# Side-chain preferences of a nanobody against *Methanohalophilus* thioredoxin

The target was thioredoxin from *Methanohalophilus*, with the sequence: MSTSEPVTEAINTNLYKVNSLAFEQEVVKAETPVVVDCFAKWCAPCKKMAPMFEEVAAEYENQVKFVIIDLDKSKDIAKQYHVVGIPTLLLFDRGEVKEKLVGNTTKDKLKASIEEVFKIKSE

The starting nanobody, numbered sequentially along its chain, was: EVQLVESGGGLVQPGRSLTLSCAASGSISSLDYMGWYRQAPGKQRELVAAISSGGINYADSVKGRFTISRDNAKNSIYLQMNSLRPEDTALYYCARRRNGYYGDTYWGQGTQVTVSS

Predicted structure:
């Protein structure tokens, strides 16, 4: 298993898949706000949300970083942030969780939360 | 087991065009993520263009010059690269991910593109 080192994979513009070891640098120490999608491969609601999450990520390029993490492979992250259901979105600012959205959500609801919590607008 | 084979690389002069192809060993669908990445010597692999159920995305450095397309009948994706520049020199990889971004990423072996006079 090559999980003993930080791994960050660019999925598309402004969307990154990370393992537990990369989480500190990519999320906690990030210079921008971060939205984290906590998922598992077996999760049907996660699959339904994925296209919307990808669209929103592109709209906030350079303002908010978007990250996905597989909680079956990162149980330490699930424990640390008390994630008990998936999908769960964690809205981070300067290393702290400012909002947690549990369950499937809509594009409009996610964008509203991003803008309210981080006090920004998509352009 | 998924196999991806890139082709179409070569040595070209600046300002010229190339088309890269990537053939997959199985059926591809509109739900699959497929993309082109590149890696120049001494640099990290970077996303160039991707096509998925969420649409098409391009790296800023290639917007307006490169076009990704998909032909499901031929189980292939293509990268049309116009107005090539020396900084586009890299090893270009095809990538496939089934079930959107949740699945494992499968990589081709790469095809070299060199832009030089």
């Amino acid at each position: 298993m090559s999980t003993s080192e930080p791994v960050t994979e660019a999925i598309n513009t402004n969307l990154y898949k990370v393992n537990s070891l990369a989480f500190e640098q990519e999320v906690v120490k990030a210079e921008t706000p971060v939205v984290v999608d906590c998922f598992a491969k077996w999760c049907a609601p996660c699959k339904k949300m994925a296209p919307m999450f990808e669209e929103v990520a592109a709209e906030y390029e350079n303002q908010v970083k978007f990250v996905i993490i597989d909680l079956d492979k990162s149980k330490d992250i699930a424990k640390q942030y008390h994630v008990v259901g998936i999908p769960t979105l964690l809205l981070f600012d300067r290393g702290e969780v400012k909002e947690k959205l549990v369950g499937n959500t809509t594009k409009d609801k996610l964008k509203a939360s991003i803008e309210e919590v981080f006090k920004i607008k998509s352009e | 087991e998924v196999q991806l084979v890139e082709s179409g690389g070569g040595l070209v002069q600046p300002g010229r065009s190339l088309t890269l192809s990537c053939a997959a060993s199985g059926s591809i669908s509109s739900l699959d993520y497929m993309g082109w990445y590149r890696q120049a010597p001494g640099k990290q692999r970077e996303l160039v263009a991707a096509i998925s159920s969420g649409g098409i995305n391009y790296a800023d450095s290639v917007k307006g010059r490169f076009t990704i397309s998909r032909d499901n009948a031929k189980n292939s994706i293509y990268l049309q690269m116009n107005s090539l520049r020396p900084e586009d020199t890299a090893l270009y990889y095809c990538a496939r991910r089934r079930n959107g971004y949740y699945g494992d990423t499968y990589w081709g072996q790469g095809t070299q593109v060199t832009v030089s006079s």

All structures and binding outcomes described here were computed, and none was measured.

## CDR3, CDR1 and the target strand at Glu9 to Asn12

The first candidate changed binder Gly54 to Lys and Asp104 to Phe, a losing combination for predicted binding. Gly54, in CDR2, had no stable partner, whereas Asp104, in CDR3, had formed a salt bridge with target Lys41. The variant could not be placed confidently on the target. Removal of the charge pair was a plausible cause, although neither mutation was tested alone.

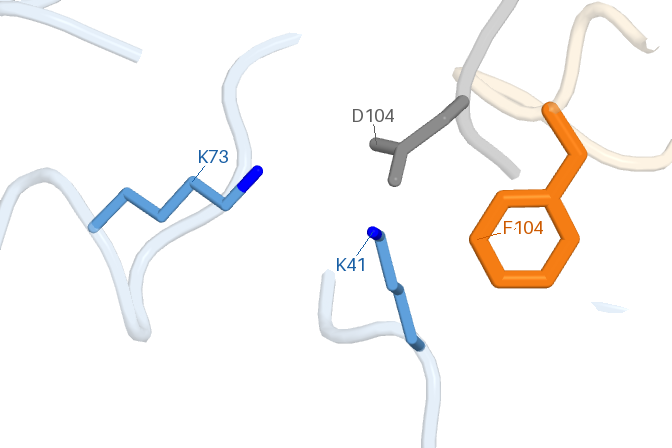
Asp104 to Phe near target Lys41 and Lys73, with the old side chain in gray, the new one in orange and target residues in blue. These views use one predicted model apiece and draw its polar contacts as dashes; some don't hold up in repeat predictions, and the text doesn't count them.

In the variant with Arg97 to Met, Asn99 to Tyr and Gly103 to Phe, all in CDR3, the binder's modelled hold was weaker. Arg97 had formed a salt bridge with target Glu9, which methionine could not reproduce, while Asn99 and Gly103 had only grazed target Lys47 and Lys17, respectively. No reliable complex emerged to distinguish lost charge from added bulk.

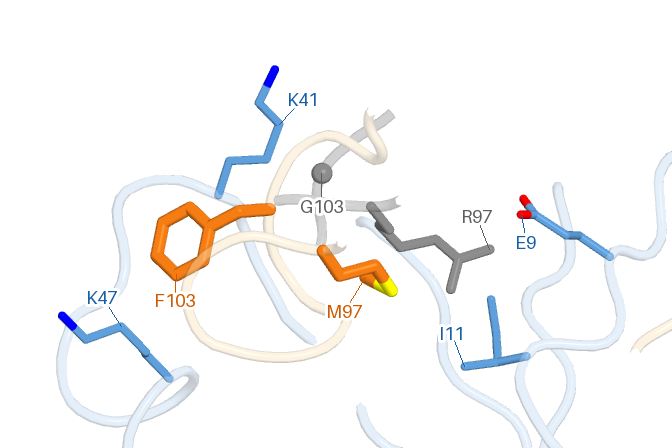
Gly103 to Phe and Arg97 to Met, with target Glu9, Ile11, Lys41 and Lys47.

When the binder took on Tyr33 to Ile in CDR1, the predicted result was a loss of binding. The tyrosine had rested against target Ile11 and hydrogen-bonded to its backbone. With isoleucine the binding geometry became uncertain, suggesting that a shorter, branched side chain was a poor substitute for the ring.

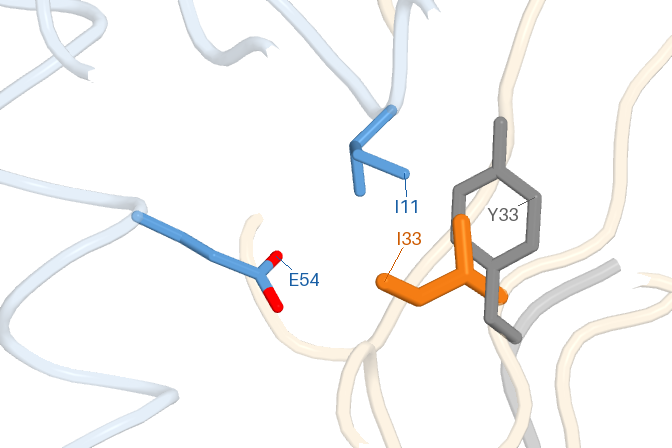
Tyr33 to Ile, with target Ile11 and Glu54.

Arg97 to Leu, Tyr101 to Arg and Thr105 to His together counted as a setback for predicted binding. Arg97 and Thr105 had both engaged target Glu9. Tyr101 had lain among target Ile11, Leu15, Ala50 and Ile68 while hydrogen-bonding to Asp37. That largely nonpolar patch may have suited arginine badly, but no dependable structure was obtained to confirm it.

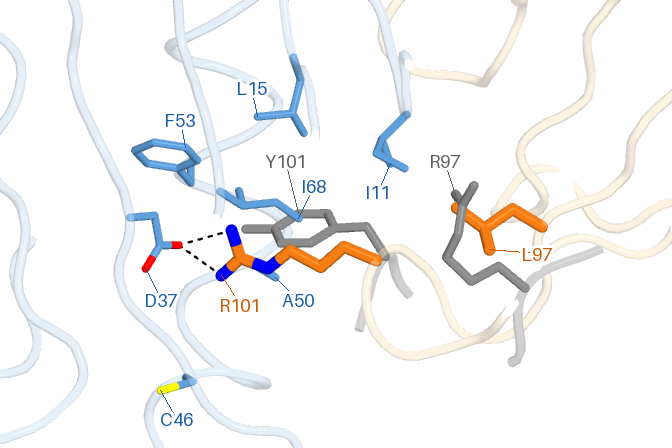
Tyr101 to Arg and Arg97 to Leu, with target residues including Ile11, Leu15, Asp37 and Ile68.

With Tyr58 to Asp and Arg97 to Leu, the computed hold on the target was again weaker. Tyr58, in CDR2, had made no lasting contact, so the loss of Arg97 opposite target Glu9 seemed the likelier explanation. The variant had no well-defined bound position, and the starting design remained the parent sequence.

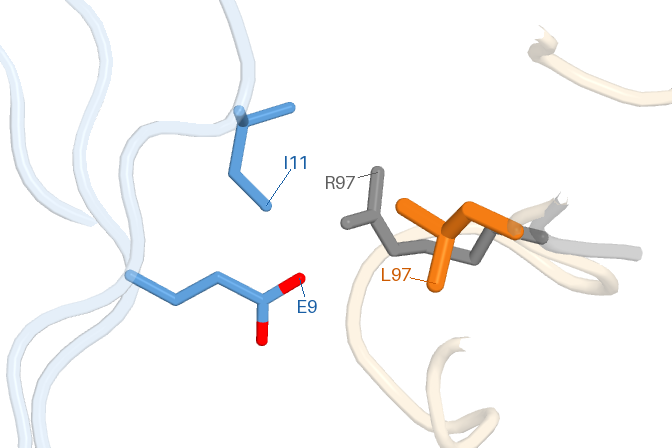
Arg97 to Leu, overlaid on the parent's pose, with target Glu9 and Ile11.

Introducing Ser53 to Lys and Tyr101 to Val brought a predicted improvement in binding. CDR2 position 53 had no persistent contact before or after. Val101 kept touching target Ile11 and reached Glu54, but gave up the tyrosine's other partners, including target Asp37. These contacts did not readily explain the gain. Both mutations passed into the parent sequence.

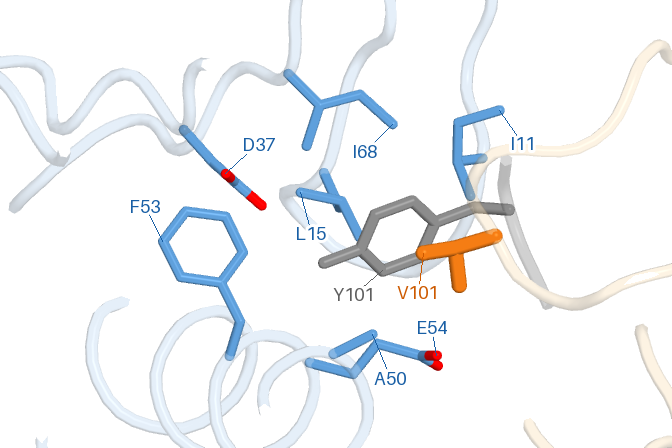
Tyr101 to Val, with target residues including Ile11, Asp37 and Glu54.

Tyr33 to Phe was a winner for predicted binding by a wide margin, and was also retained. Removing the hydroxyl ended the hydrogen bond to the backbone of target Ile11, and the ring now leaned against target Asn12. Taken with the earlier isoleucine result, this suggested that the position favored an aromatic ring, perhaps one free to settle without a hydroxyl to satisfy.

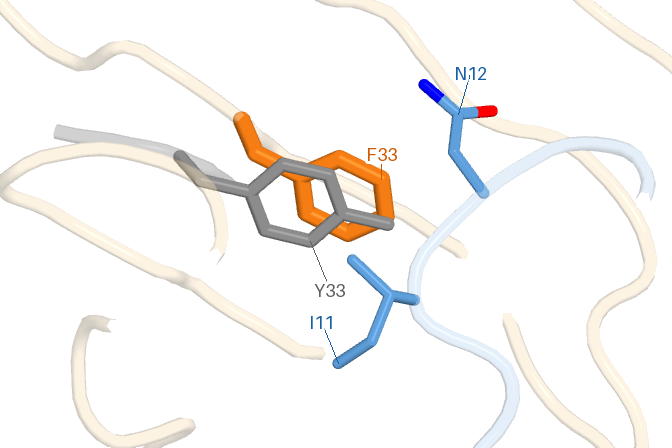
Tyr33 to Phe, with target Ile11 and Asn12.

In the candidate combining Ser52 to Asn, Arg97 to Ile and Thr105 to Asp, the expected hold was far weaker. Ser52, in CDR2, had merely brushed target Asn12. Arg97, however, had paired with target Glu9, lain along Ile11 and bonded to that residue's backbone, and Thr105 had hydrogen-bonded to Glu9. Removing a positive charge and adding a negative one beside this glutamate probably caused repulsion, although no trustworthy complex was available to inspect.

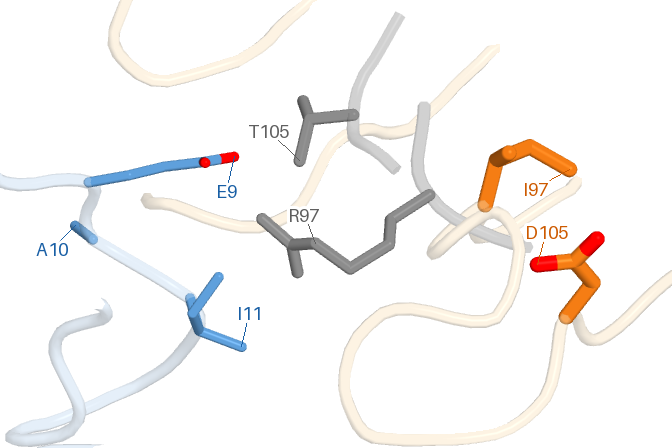
Arg97 to Ile and Thr105 to Asp, with target Glu9, Ala10 and Ile11.

When the binder took on Thr105 to Asn alone, predicted binding was essentially unchanged, and the parent sequence kept threonine. Asparagine, also small, polar and neutral, preserved the hydrogen bond to target Glu9. Elsewhere, binder Asn57 met target Thr13, and binder Val101 exchanged target Ile11 for Ala50. Arg97 lost its salt bridge without a net penalty, which hinted that its value extended beyond that charge pair.

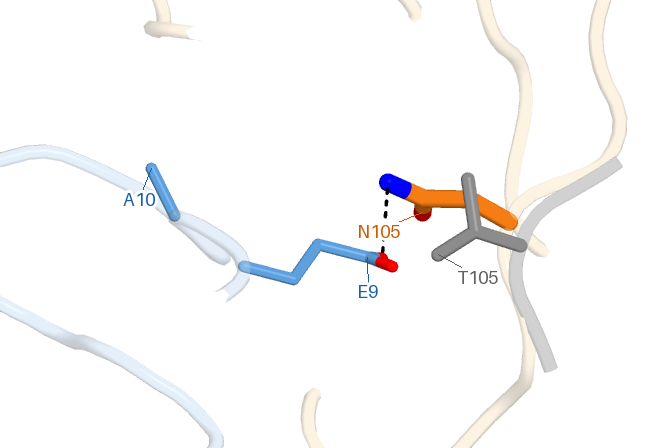
Thr105 to Asn, with target Glu9 and Ala10.

## CDR3 and the target surface around Phe39 and Ile11

Asn57 to Met, Val101 to Gly and Tyr102 to Ala amounted to a heavy loss for predicted binding. In the parent sequence, Tyr102 nestled among target Asp37, Phe39, Cys46, Lys47, Ala50 and Ile68, hydrogen-bonding to Asp37 and the Cys46 backbone. Alanine retained only Phe39. Gly101 traded the valine's contacts for a backbone hydrogen bond to target Lys17, and Met57, in CDR2, touched target Asn12 without the former hydrogen bond. The binder shifted and its Phe33 left Asn12, plausibly because the trimmed loop no longer filled its site.

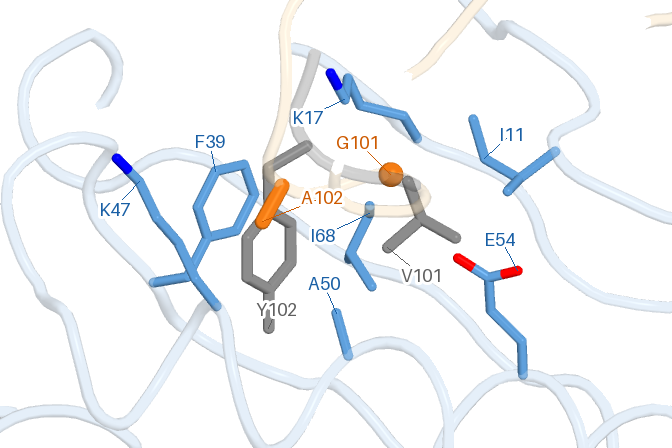
Tyr102 to Ala and Val101 to Gly, with target residues including Lys17, Phe39, Ala50 and Ile68.

In the variant with Tyr102 to Trp and Thr105 to Tyr, the modelled hold was far weaker. Tryptophan made broad nonpolar contact and bonded to target Glu54, but lacked the hydrogen bonds to target Asp37 and Cys46, while Tyr105 only skimmed target Glu9 and Ile11. The binder moved, and among other rearrangements its Arg97 turned from Glu9 to Glu54. The larger side chains appeared to fit only by displacing the parent's arrangement.

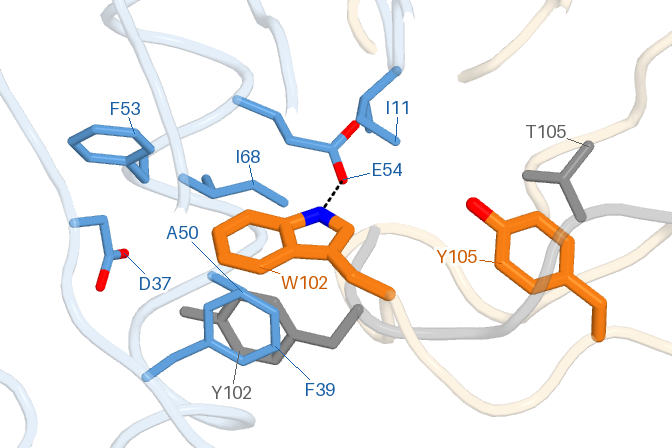
Tyr102 to Trp and Thr105 to Tyr, with target residues including Asp37, Phe39, Phe53 and Glu54.

Introducing Tyr102 to Arg and Thr105 to Ser produced a large predicted loss of binding. No bound arrangement could be assigned with confidence. Serine could in principle still have bonded to target Glu9, so suspicion fell mainly on the flexible, charged arginine replacing a ring beside target Phe39 and Ile68.

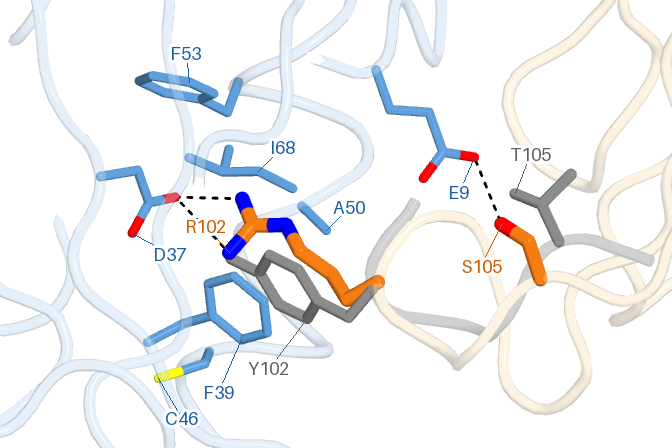
Tyr102 to Arg and Thr105 to Ser, with target residues including Glu9, Asp37, Phe39 and Cys46.

Ser52 to Lys, Asn57 to Val and Tyr102 to Phe also lost by a wide margin in predicted binding. Phe102 preserved most of the ring contacts but neither hydrogen bond, and Lys52 and Val57 made only glancing contact around target Asn12. Binder Phe33, Arg97 and Val101 each lost an interaction, and gains such as a bond from framework Gln44 to target Glu26 did not compensate. The Tyr102 hydroxyl probably mattered, although the CDR2 mutations may have contributed.

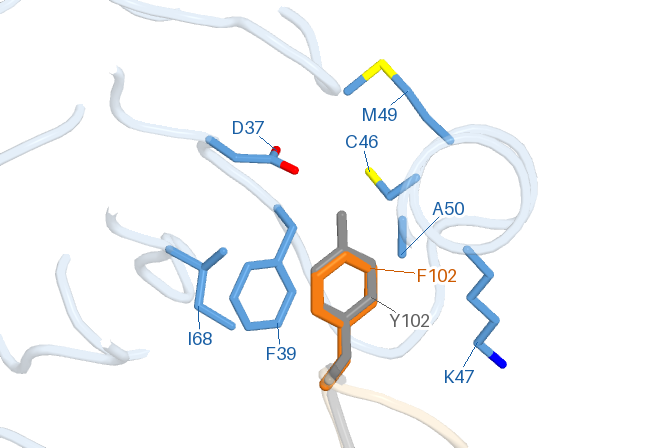
Tyr102 to Phe, with target residues including Asp37, Phe39, Cys46 and Lys47.

With Arg97 to Trp as the sole mutation, the computed hold was far weaker. The variant had no reliable placement, but a rigid, neutral indole seemed unlikely to match arginine's combination of charge toward target Glu9, backbone hydrogen bonding and contact with target Ile11. This isolated the position implicated by earlier combinations, and the parent sequence stayed as it was.

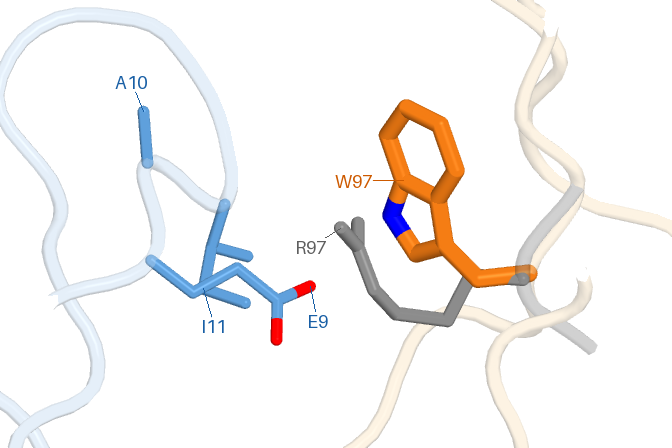
Arg97 to Trp, overlaid on the parent's pose, with target Glu9, Ala10 and Ile11.

## CDR3 and the target helix at Ala50 to Glu54

When the binder took on Arg98 to Glu, Gly100 to Tyr and Val101 to Phe, predicted binding improved, and all three entered the parent sequence. Positions 98 and 100 had lacked steady partners. Glu98 now just reached target Lys41, while Tyr100 covered target Ala50, Pro51 and Glu54 and hydrogen-bonded to the glutamate. Phe101 added target Leu15, Ala50 and Ile68 to the valine's contacts.

Elsewhere, binder Asp32 gained a salt bridge with target Lys47, and binder Ser52 a hydrogen bond to Glu54. Framework Tyr37 moved its hydrogen bond from the backbone of target Ala10 to that of Ile11, and binder Asn57 lost its bond to target Asn12. Fuller coverage of the helix was a reasonable explanation, but no single mutation could be credited.

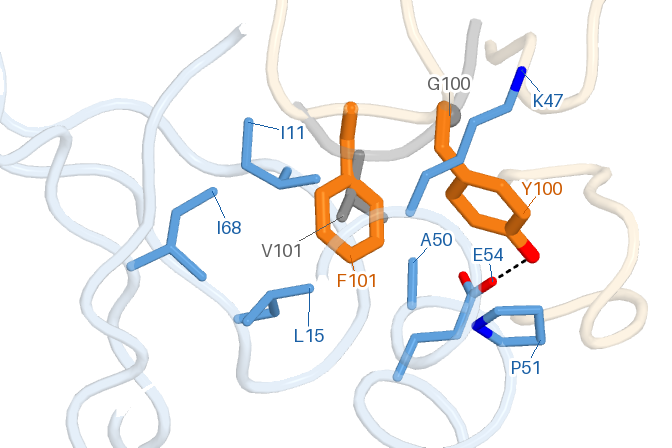
Val101 to Phe and Gly100 to Tyr, with target residues including Leu15, Ala50, Pro51 and Glu54.

Tyr100 to Leu was a severe setback for predicted binding and was not retained. Leucine touched the same helical residues but could not hydrogen-bond to target Glu54. Although new backbone hydrogen bonds appeared elsewhere, binder Asp32, Phe33 and Phe101 lost contact with target Lys47, Ile11 and Glu54, respectively. Nonpolar contact alone thus seemed insufficient, implicating the tyrosine's hydroxyl, its ring or both.

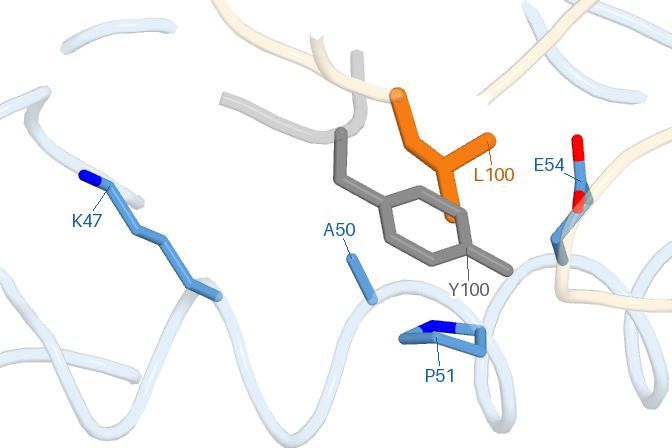
Tyr100 to Leu, with target Lys47, Ala50, Pro51 and Glu54.

## The interface as a whole

The best design differed from the start by Tyr33 to Phe, Ser53 to Lys, Arg98 to Glu, Gly100 to Tyr and Tyr101 to Phe. Its interface was modelled with confidence, and its predicted binding was far better than that of the starting nanobody.

Its sequence was: EVQLVESGGGLVQPGRSLTLSCAASGSISSLDFMGWYRQAPGKQRELVAAISKGGINYADSVKGRFTISRDNAKNSIYLQMNSLRPEDTALYYCARRENYFYGDTYWGQGTQVTVSS

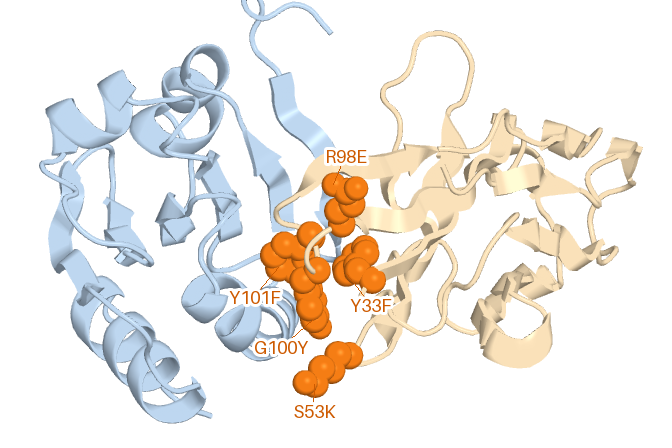
The final complex, with the target in pale blue, the binder in pale orange and side chains that differ from the start as orange spheres.

The predictions favored a binder that engaged both the target's Glu9 to Asn12 strand and its Cys46 to Glu54 helical surface. On the strand, they preferred phenylalanine at binder position 33, arginine at 97 and a small, neutral hydrogen-bonding residue, threonine or asparagine, at 105. Aspartate at 104, facing target Lys41, had less direct support.

Toward the helix, they favored an aromatic run in CDR3: tyrosine at 100 to bond with target Glu54, phenylalanine at 101 for the patch around target Ile11 and Leu15, and tyrosine at 102 to bond with target Asp37 and the Cys46 backbone. Valine was also accommodated at 101, though the evidence for 101 and 102 came only from combined mutations. The predictions disfavored aliphatic replacements for the rings at 33 and 100, combinations placing bulk or negative charge at 105, and every candidate that gave up Arg97 or Tyr102.